# Editing an antibody against a DUF3630 family protein

The target is a DUF3630 family protein from Psychrosphaera.

Target sequence: MLIKRKTKLVAKFTYSLEKADETNITHISISPEPDWDDFSEFAAQFIGDIGAEVRADDYGMDRHQVDYELNGERYLLHYEHYSQSVWTEPQ

Starting antibody Fv, each chain numbered sequentially: VH: EVQLVQSGAEVKKPGASVKVSCKASGYTSTRYSDHWVRQAPGQGLEWIGGILPVLGNTVYRRKFQGRVTMTADTSTSTVYMELSSLRSEDTAVYYCAREEDGEYFAVWGQGTLVTVSS VL: DVQVTQSPSSLSASVGDRVTITCRSSQSVLNSRGINYLSWYLHKPGKAPQLLIYEASNRASGVPDRFSGSGSGTDFTLTISSLQPEDFATYYCMQGKRTPLTFGQGTKVEIK

Modelled complex:
Amino acid sequence: MLIKRKTKLVAKFTYSLEKADETNITHISISPEPDWDDFSEFAAQFIGDIGAEVRADDYGMDRHQVDYELNGERYLLHYEHYSQSVWTEPQ
Amino acid sequence: EVQLVQSGAEVKKPGASVKVSCKASGYTSTRYSDHWVRQAPGQGLEWIGGILPVLGNTVYRRKFQGRVTMTADTSTSTVYMELSSLRSEDTAVYYCAREEDGEYFAVWGQGTLVTVSS
Amino acid sequence: DVQVTQSPSSLSASVGDRVTITCRSSQSVLNSRGINYLSWYLHKPGKAPQLLIYEASNRASGVPDRFSGSGSGTDFTLTISSLQPEDFATYYCMQGKRTPLTFGQGTKVEIK
Repeated sequence: MLIKRKTKLVAKFTYSLEKADETNITHISISPEPDWDDFSEFAAQFIGDIGAEVRADDYGMDRHQVDYELNGERYLLHYEHYSQSVWTEPQ
Repeated sequence: EVQLVQSGAEVKKPGASVKVSCKASGYTSTRYSDHWVRQAPGQGLEWIGGILPVLGNTVYRRKFQGRVTMTADTSTSTVYMELSSLRSEDTAVYYCAREEDGEYFAVWGQGTLVTVSS
Repeated sequence: DVQVTQSPSSLSASVGDRVTITCRSSQSVLNSRGINYLSWYLHKPGKAPQLLIYEASNRASGVPDRFSGSGSGTDFTLTISSLQPEDFATYYCMQGKRTPLTFGQGTKVEIK
């Protein structure tokens, strides 16, 4: 049997954006769900996908957010470890 | 500075439900999560679960899955924990606690005694 | 699940004594950035628990410097260098790295 060997490298994460009602909060649903250790990989993928620029990042105990700029506007990307939640909001 | 104030003590019969509230005063960012921890008589502290109020996302300890529901009302800065199908071993003091910038609980509510007796 | 075991379960001590409590986690609580998700709490009956130490070794705001924490990975120690009357309480460690969040079983410190 001939084995098909063409594998495409795909982005590690797939995700969708859902804007929360009456807020500027956008929930990001991610598969596979990132843990604390690989949230930075998701953040890099997401920032690259939307064409934004990182202004600061913080992944320590008080560093679980990314400050980014898109089209002259500043945003925060957040990670919450226990529920494995990710969201973004304007500054 | 944030303070957490809980609803008053409850006496319940087995099979009933209880809903405990935890109201925050003082402003915080959207990066906080609120957690529930209980202590039964003669026992240590036991984590029940937590909620991320900005999104309403929850995580529960497996033994409470299916019996516990946590909700948040961000307009009143209040989170709730409802525990159903109560048993005598659910008799405990229930605390809410807040995590904001790390993986520890800096702020705790005063506790709510829930007594389950026939 | 991460199991957390404290030792001893109880102890009797006098004012002025040095007290040492240990906490052992079944899995490392150290993250890839060198931060330990291990915290210590003091709990008295009728009161809310009080944070003493976060990230294994940092004293919380307002906590006297007689309290210190040390250790990394799986083995941690809380030390009270000179026990005071207000320090008679039950002490808990907690791992915060993975849900379910788990506490040690507690160490009751009683006056001699």

Every structure and effect on binding here is computed by a predictive model, not measured.

## Light-chain leucine 30 to lysine

How does a lysine in CDR-L1 compare with the reference, the best design so far?

Prediction: The variant ranks about level and is set aside. Neither side chain contacts the target steadily, which probably explains why trading a hydrophobic group for a charge matters so little.

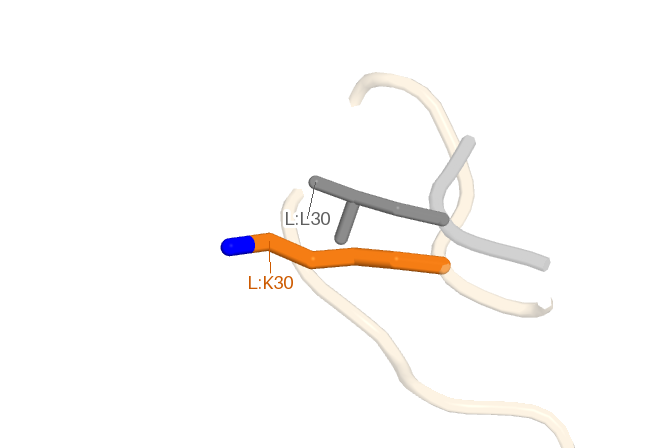
Light-chain leucine 30 to lysine, old side chain gray and new orange, with no target residue (blue in other close-ups) near enough to draw. The close-ups each come from a single predicted structure, whose polar contacts are dashed; only those that persist from model to model count as bonds in the text.

## Heavy-chain glutamate 99 to serine

What does a small, neutral side chain do in CDR-H3?

Prediction: The variant ranks higher and becomes the reference. Glu99 sits near target Glu80, another negative charge, whereas Ser99 hydrogen-bonds to target Asp62 and Tyr82. The edit probably replaces repulsion with useful polar contacts. Elsewhere, heavy-chain Arg31 gains a salt bridge to target Asp58.

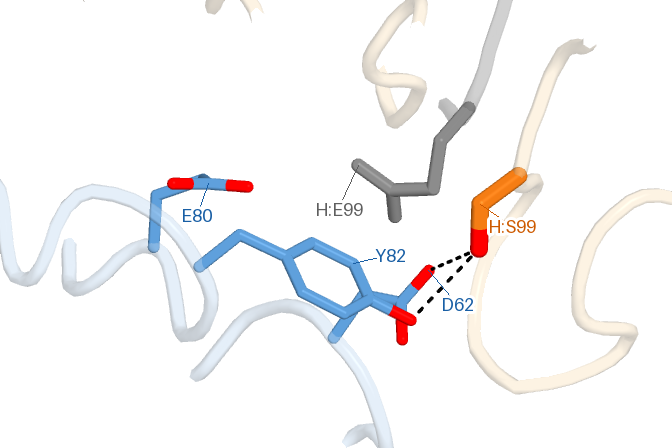
Heavy-chain glutamate 99 to serine, with target Asp62, Glu80 and Tyr82.

## Heavy-chain leucine 52 to isoleucine and glutamate 103 to glycine; light-chain arginine 33 to lysine

What follows from editing CDR-H2, CDR-H3 and CDR-L1 together?

Prediction: Predicted affinity rises, and all three edits carry forward. Heavy-chain Glu103 has no stable contact, while the Gly103 backbone hydrogen-bonds to target Asp62. Heavy-chain Ile52 keeps leucine's packing against target Glu80 and Trp87. Light-chain Lys33 keeps arginine's contact with target Trp36 but loses Tyr59. Removing an acid near Asp62 plausibly helps, though no edit is tested alone.

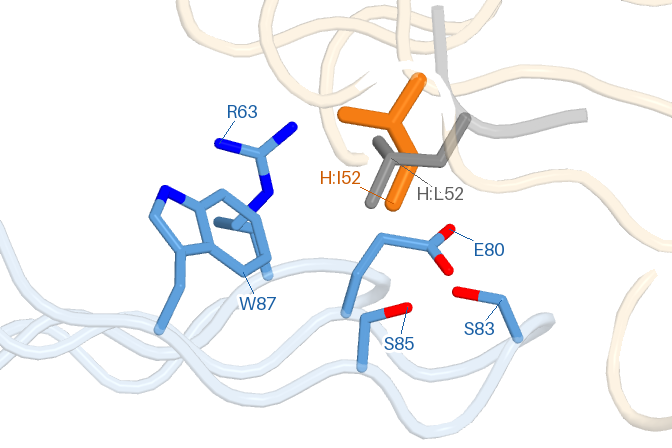
Heavy-chain leucine 52 to isoleucine, with target Arg63, Glu80 and Trp87.

## Heavy-chain asparagine 57 to proline

How does proline fare in CDR-H2?

Prediction: It ranks far lower, and the reference stands. Asn57 hydrogen-bonds to target Ser85, but the variant cannot be placed reliably on the target. Proline lacks the side-chain amide and restricts the backbone, and either change could be responsible.

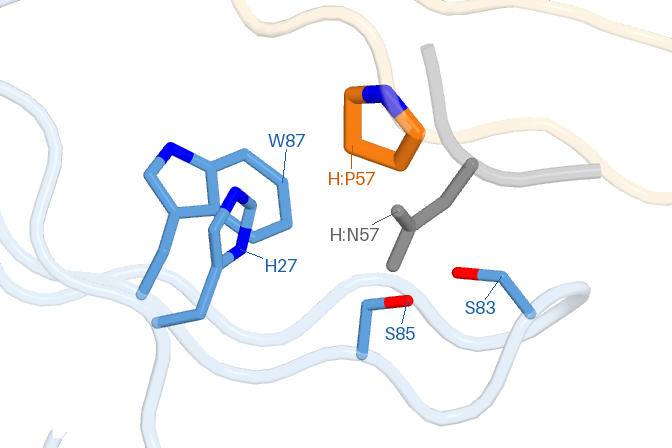
Heavy-chain asparagine 57 to proline, with target His27, Ser83, Ser85 and Trp87.

## Heavy-chain aspartate 101 to glycine

What happens when this CDR-H3 side chain is removed?

Prediction: The edit is predicted to destabilize the complex greatly and is dropped. Although close to the like charge of target Asp62, Asp101 hydrogen-bonds to the target backbone at Met61, Asp62 and Arg63, and rests against Gly60 and Arg63. Gly101 offers only a backbone hydrogen bond to Asp62. In this reference, the lost contacts seem to outweigh any relief from repulsion.

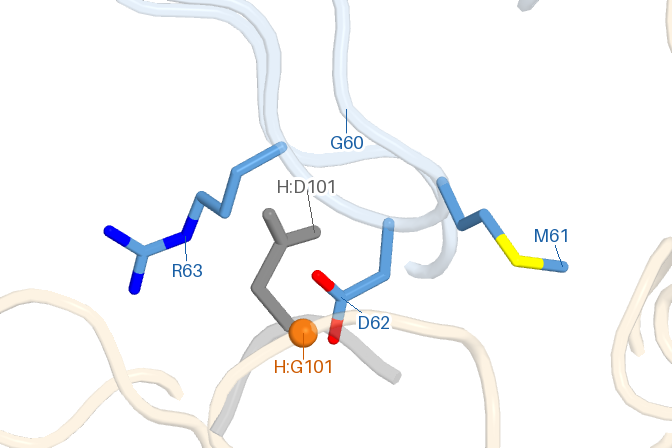
Heavy-chain aspartate 101 to glycine, with target Gly60, Met61, Asp62 and Arg63.

## Heavy-chain isoleucine 52 to tryptophan and glycine 103 to asparagine; light-chain glutamate 55 to aspartate

What if two heavy-chain residues grow while a CDR-L2 acid shortens?

Prediction: The predicted loss is large, so nothing is kept. In the reference, heavy-chain Ile52 lies against target Glu80 and Trp87, heavy-chain Gly103 bonds to target Asp62, and light-chain Glu55 grazes target Met61. Crowding is possible, but the variant's placement is too uncertain to show a cause.

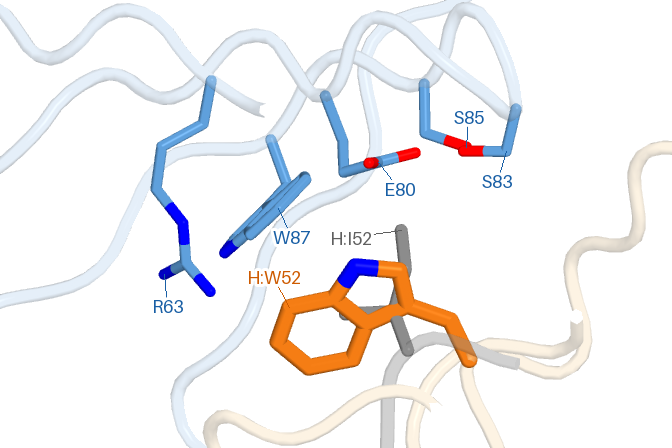
Heavy-chain isoleucine 52 to tryptophan, with target Arg63, Glu80 and Trp87.

## Heavy-chain serine 33 to aspartate and glycine 102 to leucine; light-chain leucine 101 to isoleucine

How do these edits in CDR-H1, CDR-H3 and CDR-L3 combine?

Prediction: The variant ranks far lower and is discarded. Heavy-chain Ser33 lightly touches target Glu80, the heavy-chain Gly102 backbone bonds to target Asp62, and light-chain Leu101 packs against target Tyr82. No dependable arrangement emerges after the edits. Aspartate might repel Glu80, or leucine might distort CDR-H3, but neither is isolated.

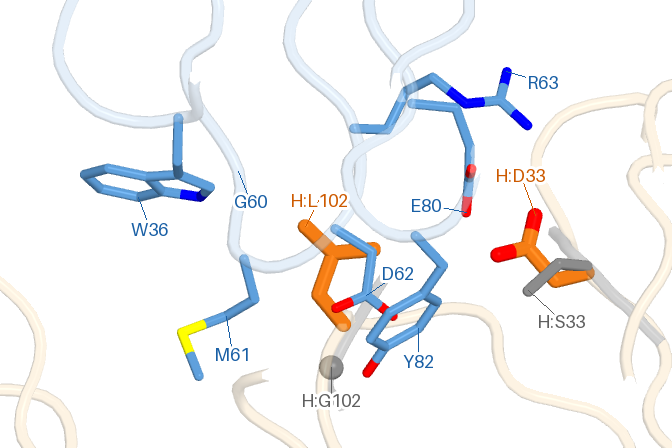
Heavy-chain glycine 102 to leucine and serine 33 to aspartate, overlaid on the earlier design's pose, with target Asp62, Glu80 and Tyr82.

## Light-chain tyrosine 37 to tryptophan

What does a larger aromatic group do in CDR-L1?

Prediction: The edit is predicted to stabilize the complex and joins the reference. Tyr37 hydrogen-bonds to target Trp36 and the Met61 backbone, and packs against Met61. Trp37 gives up those bonds but spreads across target Trp36, Met61, His81 and Tyr82. This largely aromatic patch appears to reward broad packing more than a hydroxyl group.

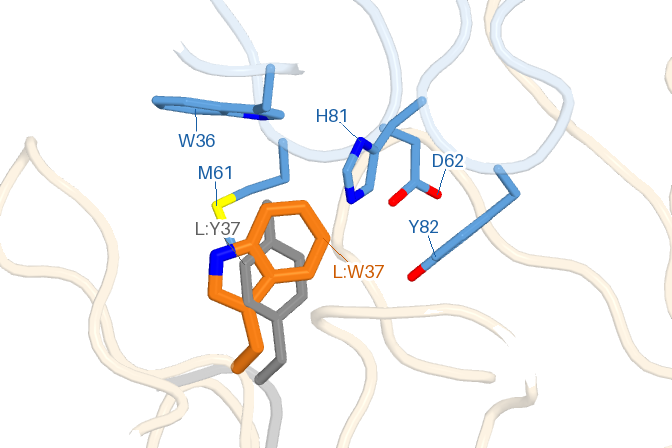
Light-chain tyrosine 37 to tryptophan, with target Trp36, Met61, His81 and Tyr82.

## Heavy-chain glycine 103 to asparagine; light-chain glycine 96 to methionine

What if glycines in CDR-H3 and CDR-L3 acquire side chains?

Prediction: Predicted affinity falls, and both glycines stay. Heavy-chain Asn103 trades a backbone hydrogen bond to target Asp62 for packing against Met61. Light-chain Met96 packs against target Tyr82, while its backbone bond moves from Tyr82 to His81. Heavy-chain Ile52 also loses target Trp87. The new contacts apparently fail to repay the old, though either edit could be responsible.

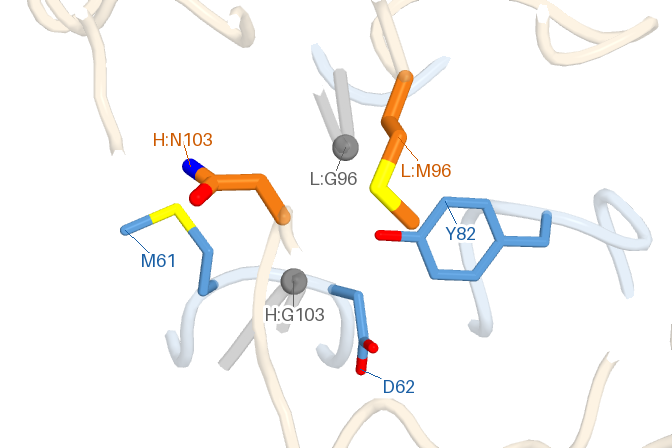
Heavy-chain glycine 103 to asparagine and light-chain glycine 96 to methionine, with target Met61, Asp62 and Tyr82.

## Light-chain threonine 99 to tryptophan

How does tryptophan fare in CDR-L3?

Prediction: It brings a large predicted loss and is not kept. Thr99 rests against target Tyr82, whereas the variant has no convincing modelled fit. Several antibody residues already surround Tyr82, so there may be no room for an indole ring.

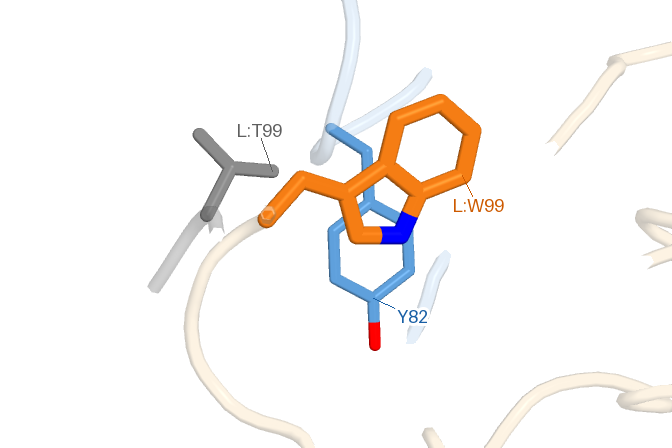
Light-chain threonine 99 to tryptophan, with target Tyr82.

## Heavy-chain aspartate 101 to glutamate; light-chain glutamate 55 to aspartate

What happens when acids in CDR-H3 and CDR-L2 exchange lengths?

Prediction: The variant ranks lower, leaving the reference unchanged. Heavy-chain Glu101 bonds through its backbone to target Met61 and Asp62, but loses aspartate's contacts with Gly60 and Arg63 and approaches the negative Asp58. Light-chain residue 55 only brushes target Met61 either way. The longer heavy-chain acid is thus the likelier cause, though it is not tested alone.

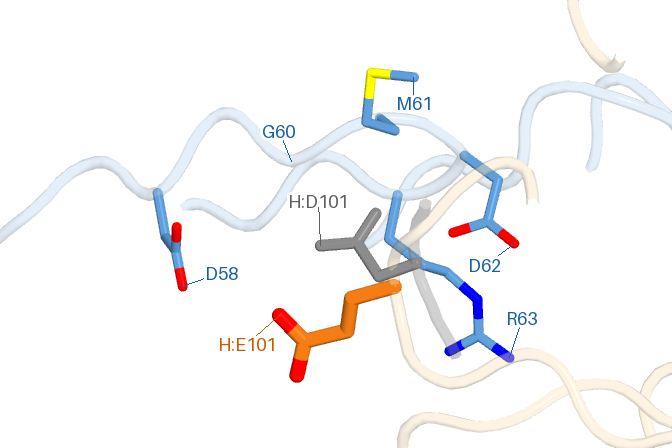
Heavy-chain aspartate 101 to glutamate, with target Asp58, Met61, Asp62 and Arg63.

## Heavy-chain isoleucine 52 to leucine and glycine 103 to glutamate

What does restoring these starting residues in CDR-H2 and CDR-H3 do?

Prediction: Predicted affinity falls sharply, and the reference holds. Leu52 meets target Glu80 and Trp87 just as isoleucine does, but Glu103 loses glycine's bond to target Asp62 and finds no lasting replacement. Heavy-chain Asp101 also loses contacts with target Gly60 and Met61. This suggests, without proving, that position 103 matters more.

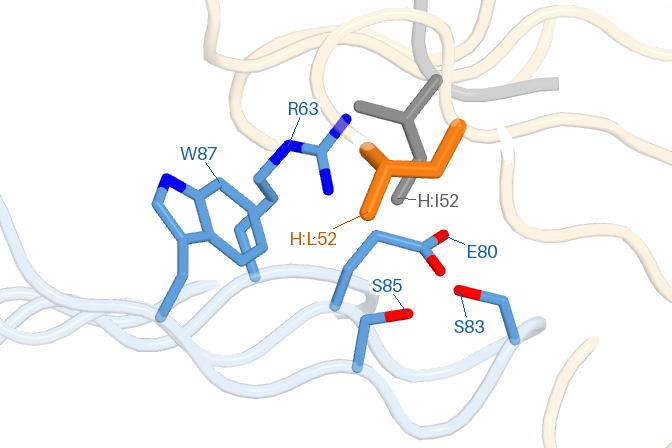
Heavy-chain isoleucine 52 to leucine, with target Arg63, Glu80 and Trp87.

## Heavy-chain threonine 30 to serine; light-chain serine 32 to leucine and tryptophan 37 to alanine

What comes of resizing side chains in CDR-H1 and CDR-L1?

Prediction: The variant ranks far lower and is dropped. Light-chain Ala37 merely skims target Met61, where tryptophan covers a whole patch. Light-chain Leu32 replaces a hydrogen bond to target Asp37 with packing against Trp36 and Asp37, and heavy-chain Ser30 loses a faint contact with target Arg63. Losing the tryptophan probably costs most, but the other edits may contribute.

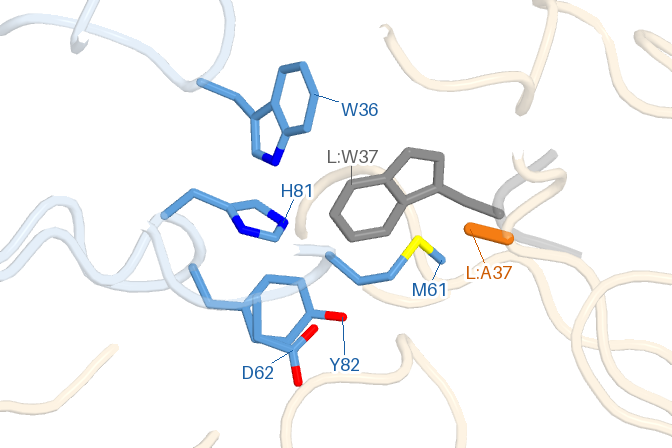
Light-chain tryptophan 37 to alanine, with target Trp36, Met61, His81 and Tyr82.

## Heavy-chain arginine 31 to serine and glycine 103 to tyrosine

What if CDR-H1 sheds a charge while CDR-H3 takes on a ring?

Prediction: The pair is predicted to destabilize the complex greatly, and neither edit is kept. Arg31 forms a salt bridge with target Asp58 and hydrogen-bonds to Gln65 and the Arg63 backbone, while Ser31 makes only glancing contacts. Tyr103 replaces glycine's backbone bond with packing against target Asp62, Arg63, His81 and Tyr82. That packing may fail to compensate for the arginine, or may itself be unfavorable.

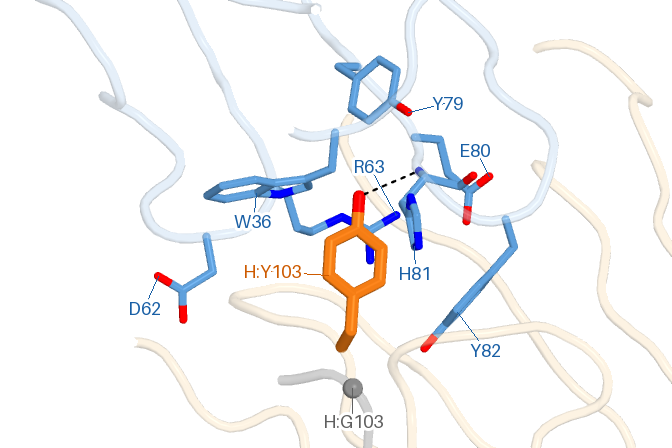
Heavy-chain glycine 103 to tyrosine, with target Asp62, Arg63, His81 and Tyr82.

## Heavy-chain leucine 55 to threonine and aspartate 101 to glycine

How do smaller residues in CDR-H2 and CDR-H3 fare together?

Prediction: They bring a predicted gain, and the variant becomes the reference. Thr55 keeps leucine's packing against target His27 and Trp87 but loses Ile25. Gly101 removes the negative charge beside target Asp62 and bonds backbone to backbone with Met61 and Asp62. Heavy-chain Thr30 and Ser33 gain hydrogen bonds to target Arg63, perhaps making up for aspartate's.

Alone, the same glycine edit ranks far lower in an earlier reference. Its value therefore seems to depend on heavy-chain Thr55, light-chain Trp37 or both.

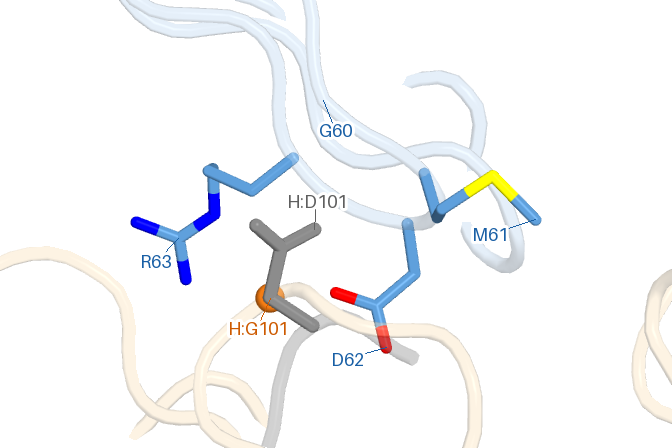
Heavy-chain aspartate 101 to glycine, with target Gly60, Met61, Asp62 and Arg63.

## Which design ranks highest?

This last variant is the best overall and ranks far above the start. It carries heavy-chain Ile52, Thr55, Ser99, Gly101 and Gly103, with light-chain Lys33 and Trp37, and its interface is predicted with confidence.

Final sequence: VH: EVQLVQSGAEVKKPGASVKVSCKASGYTSTRYSDHWVRQAPGQGLEWIGGIIPVTGNTVYRRKFQGRVTMTADTSTSTVYMELSSLRSEDTAVYYCARSEGGGYFAVWGQGTLVTVSS VL: DVQVTQSPSSLSASVGDRVTITCRSSQSVLNSKGINWLSWYLHKPGKAPQLLIYEASNRASGVPDRFSGSGSGTDFTLTISSLQPEDFATYYCMQGKRTPLTFGQGTKVEIK

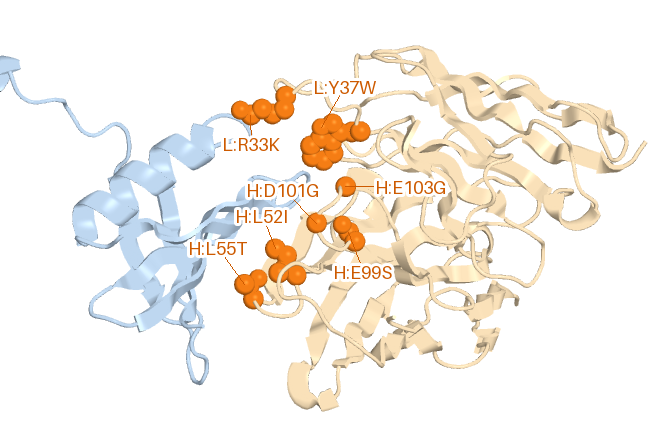
The whole final complex, target pale blue and antibody pale orange, with side chains that differ from the start as orange spheres.

## What does this target want from a binder?

Near target Asp58, Asp62 and Glu80, the predictions favor small, neutral CDR-H3 residues. Heavy-chain Ser99 offers a hydroxyl, while Gly103 and, in the final context, Gly101 bond through their backbones. Positive heavy-chain Arg31 pairs with target Asp58, and its CDR-H1 neighbors hydrogen-bond to target Arg63 and Gln65.

For packing, they favor a broad aromatic group at light-chain position 37, against target Trp36, Met61 and His81. Modest, branched side chains suit the other modelled contacts: heavy-chain Ile52 and Thr55 at target Trp87, and light-chain Thr99 and Leu101 at target Tyr82.

The predictions argue against glutamate at heavy-chain position 99, proline at heavy-chain 57 and tryptophan at light-chain 99. Less directly, combined edits disfavor glutamate at heavy-chain 101, larger residues at heavy-chain 103, and removing heavy-chain Arg31 or light-chain Trp37.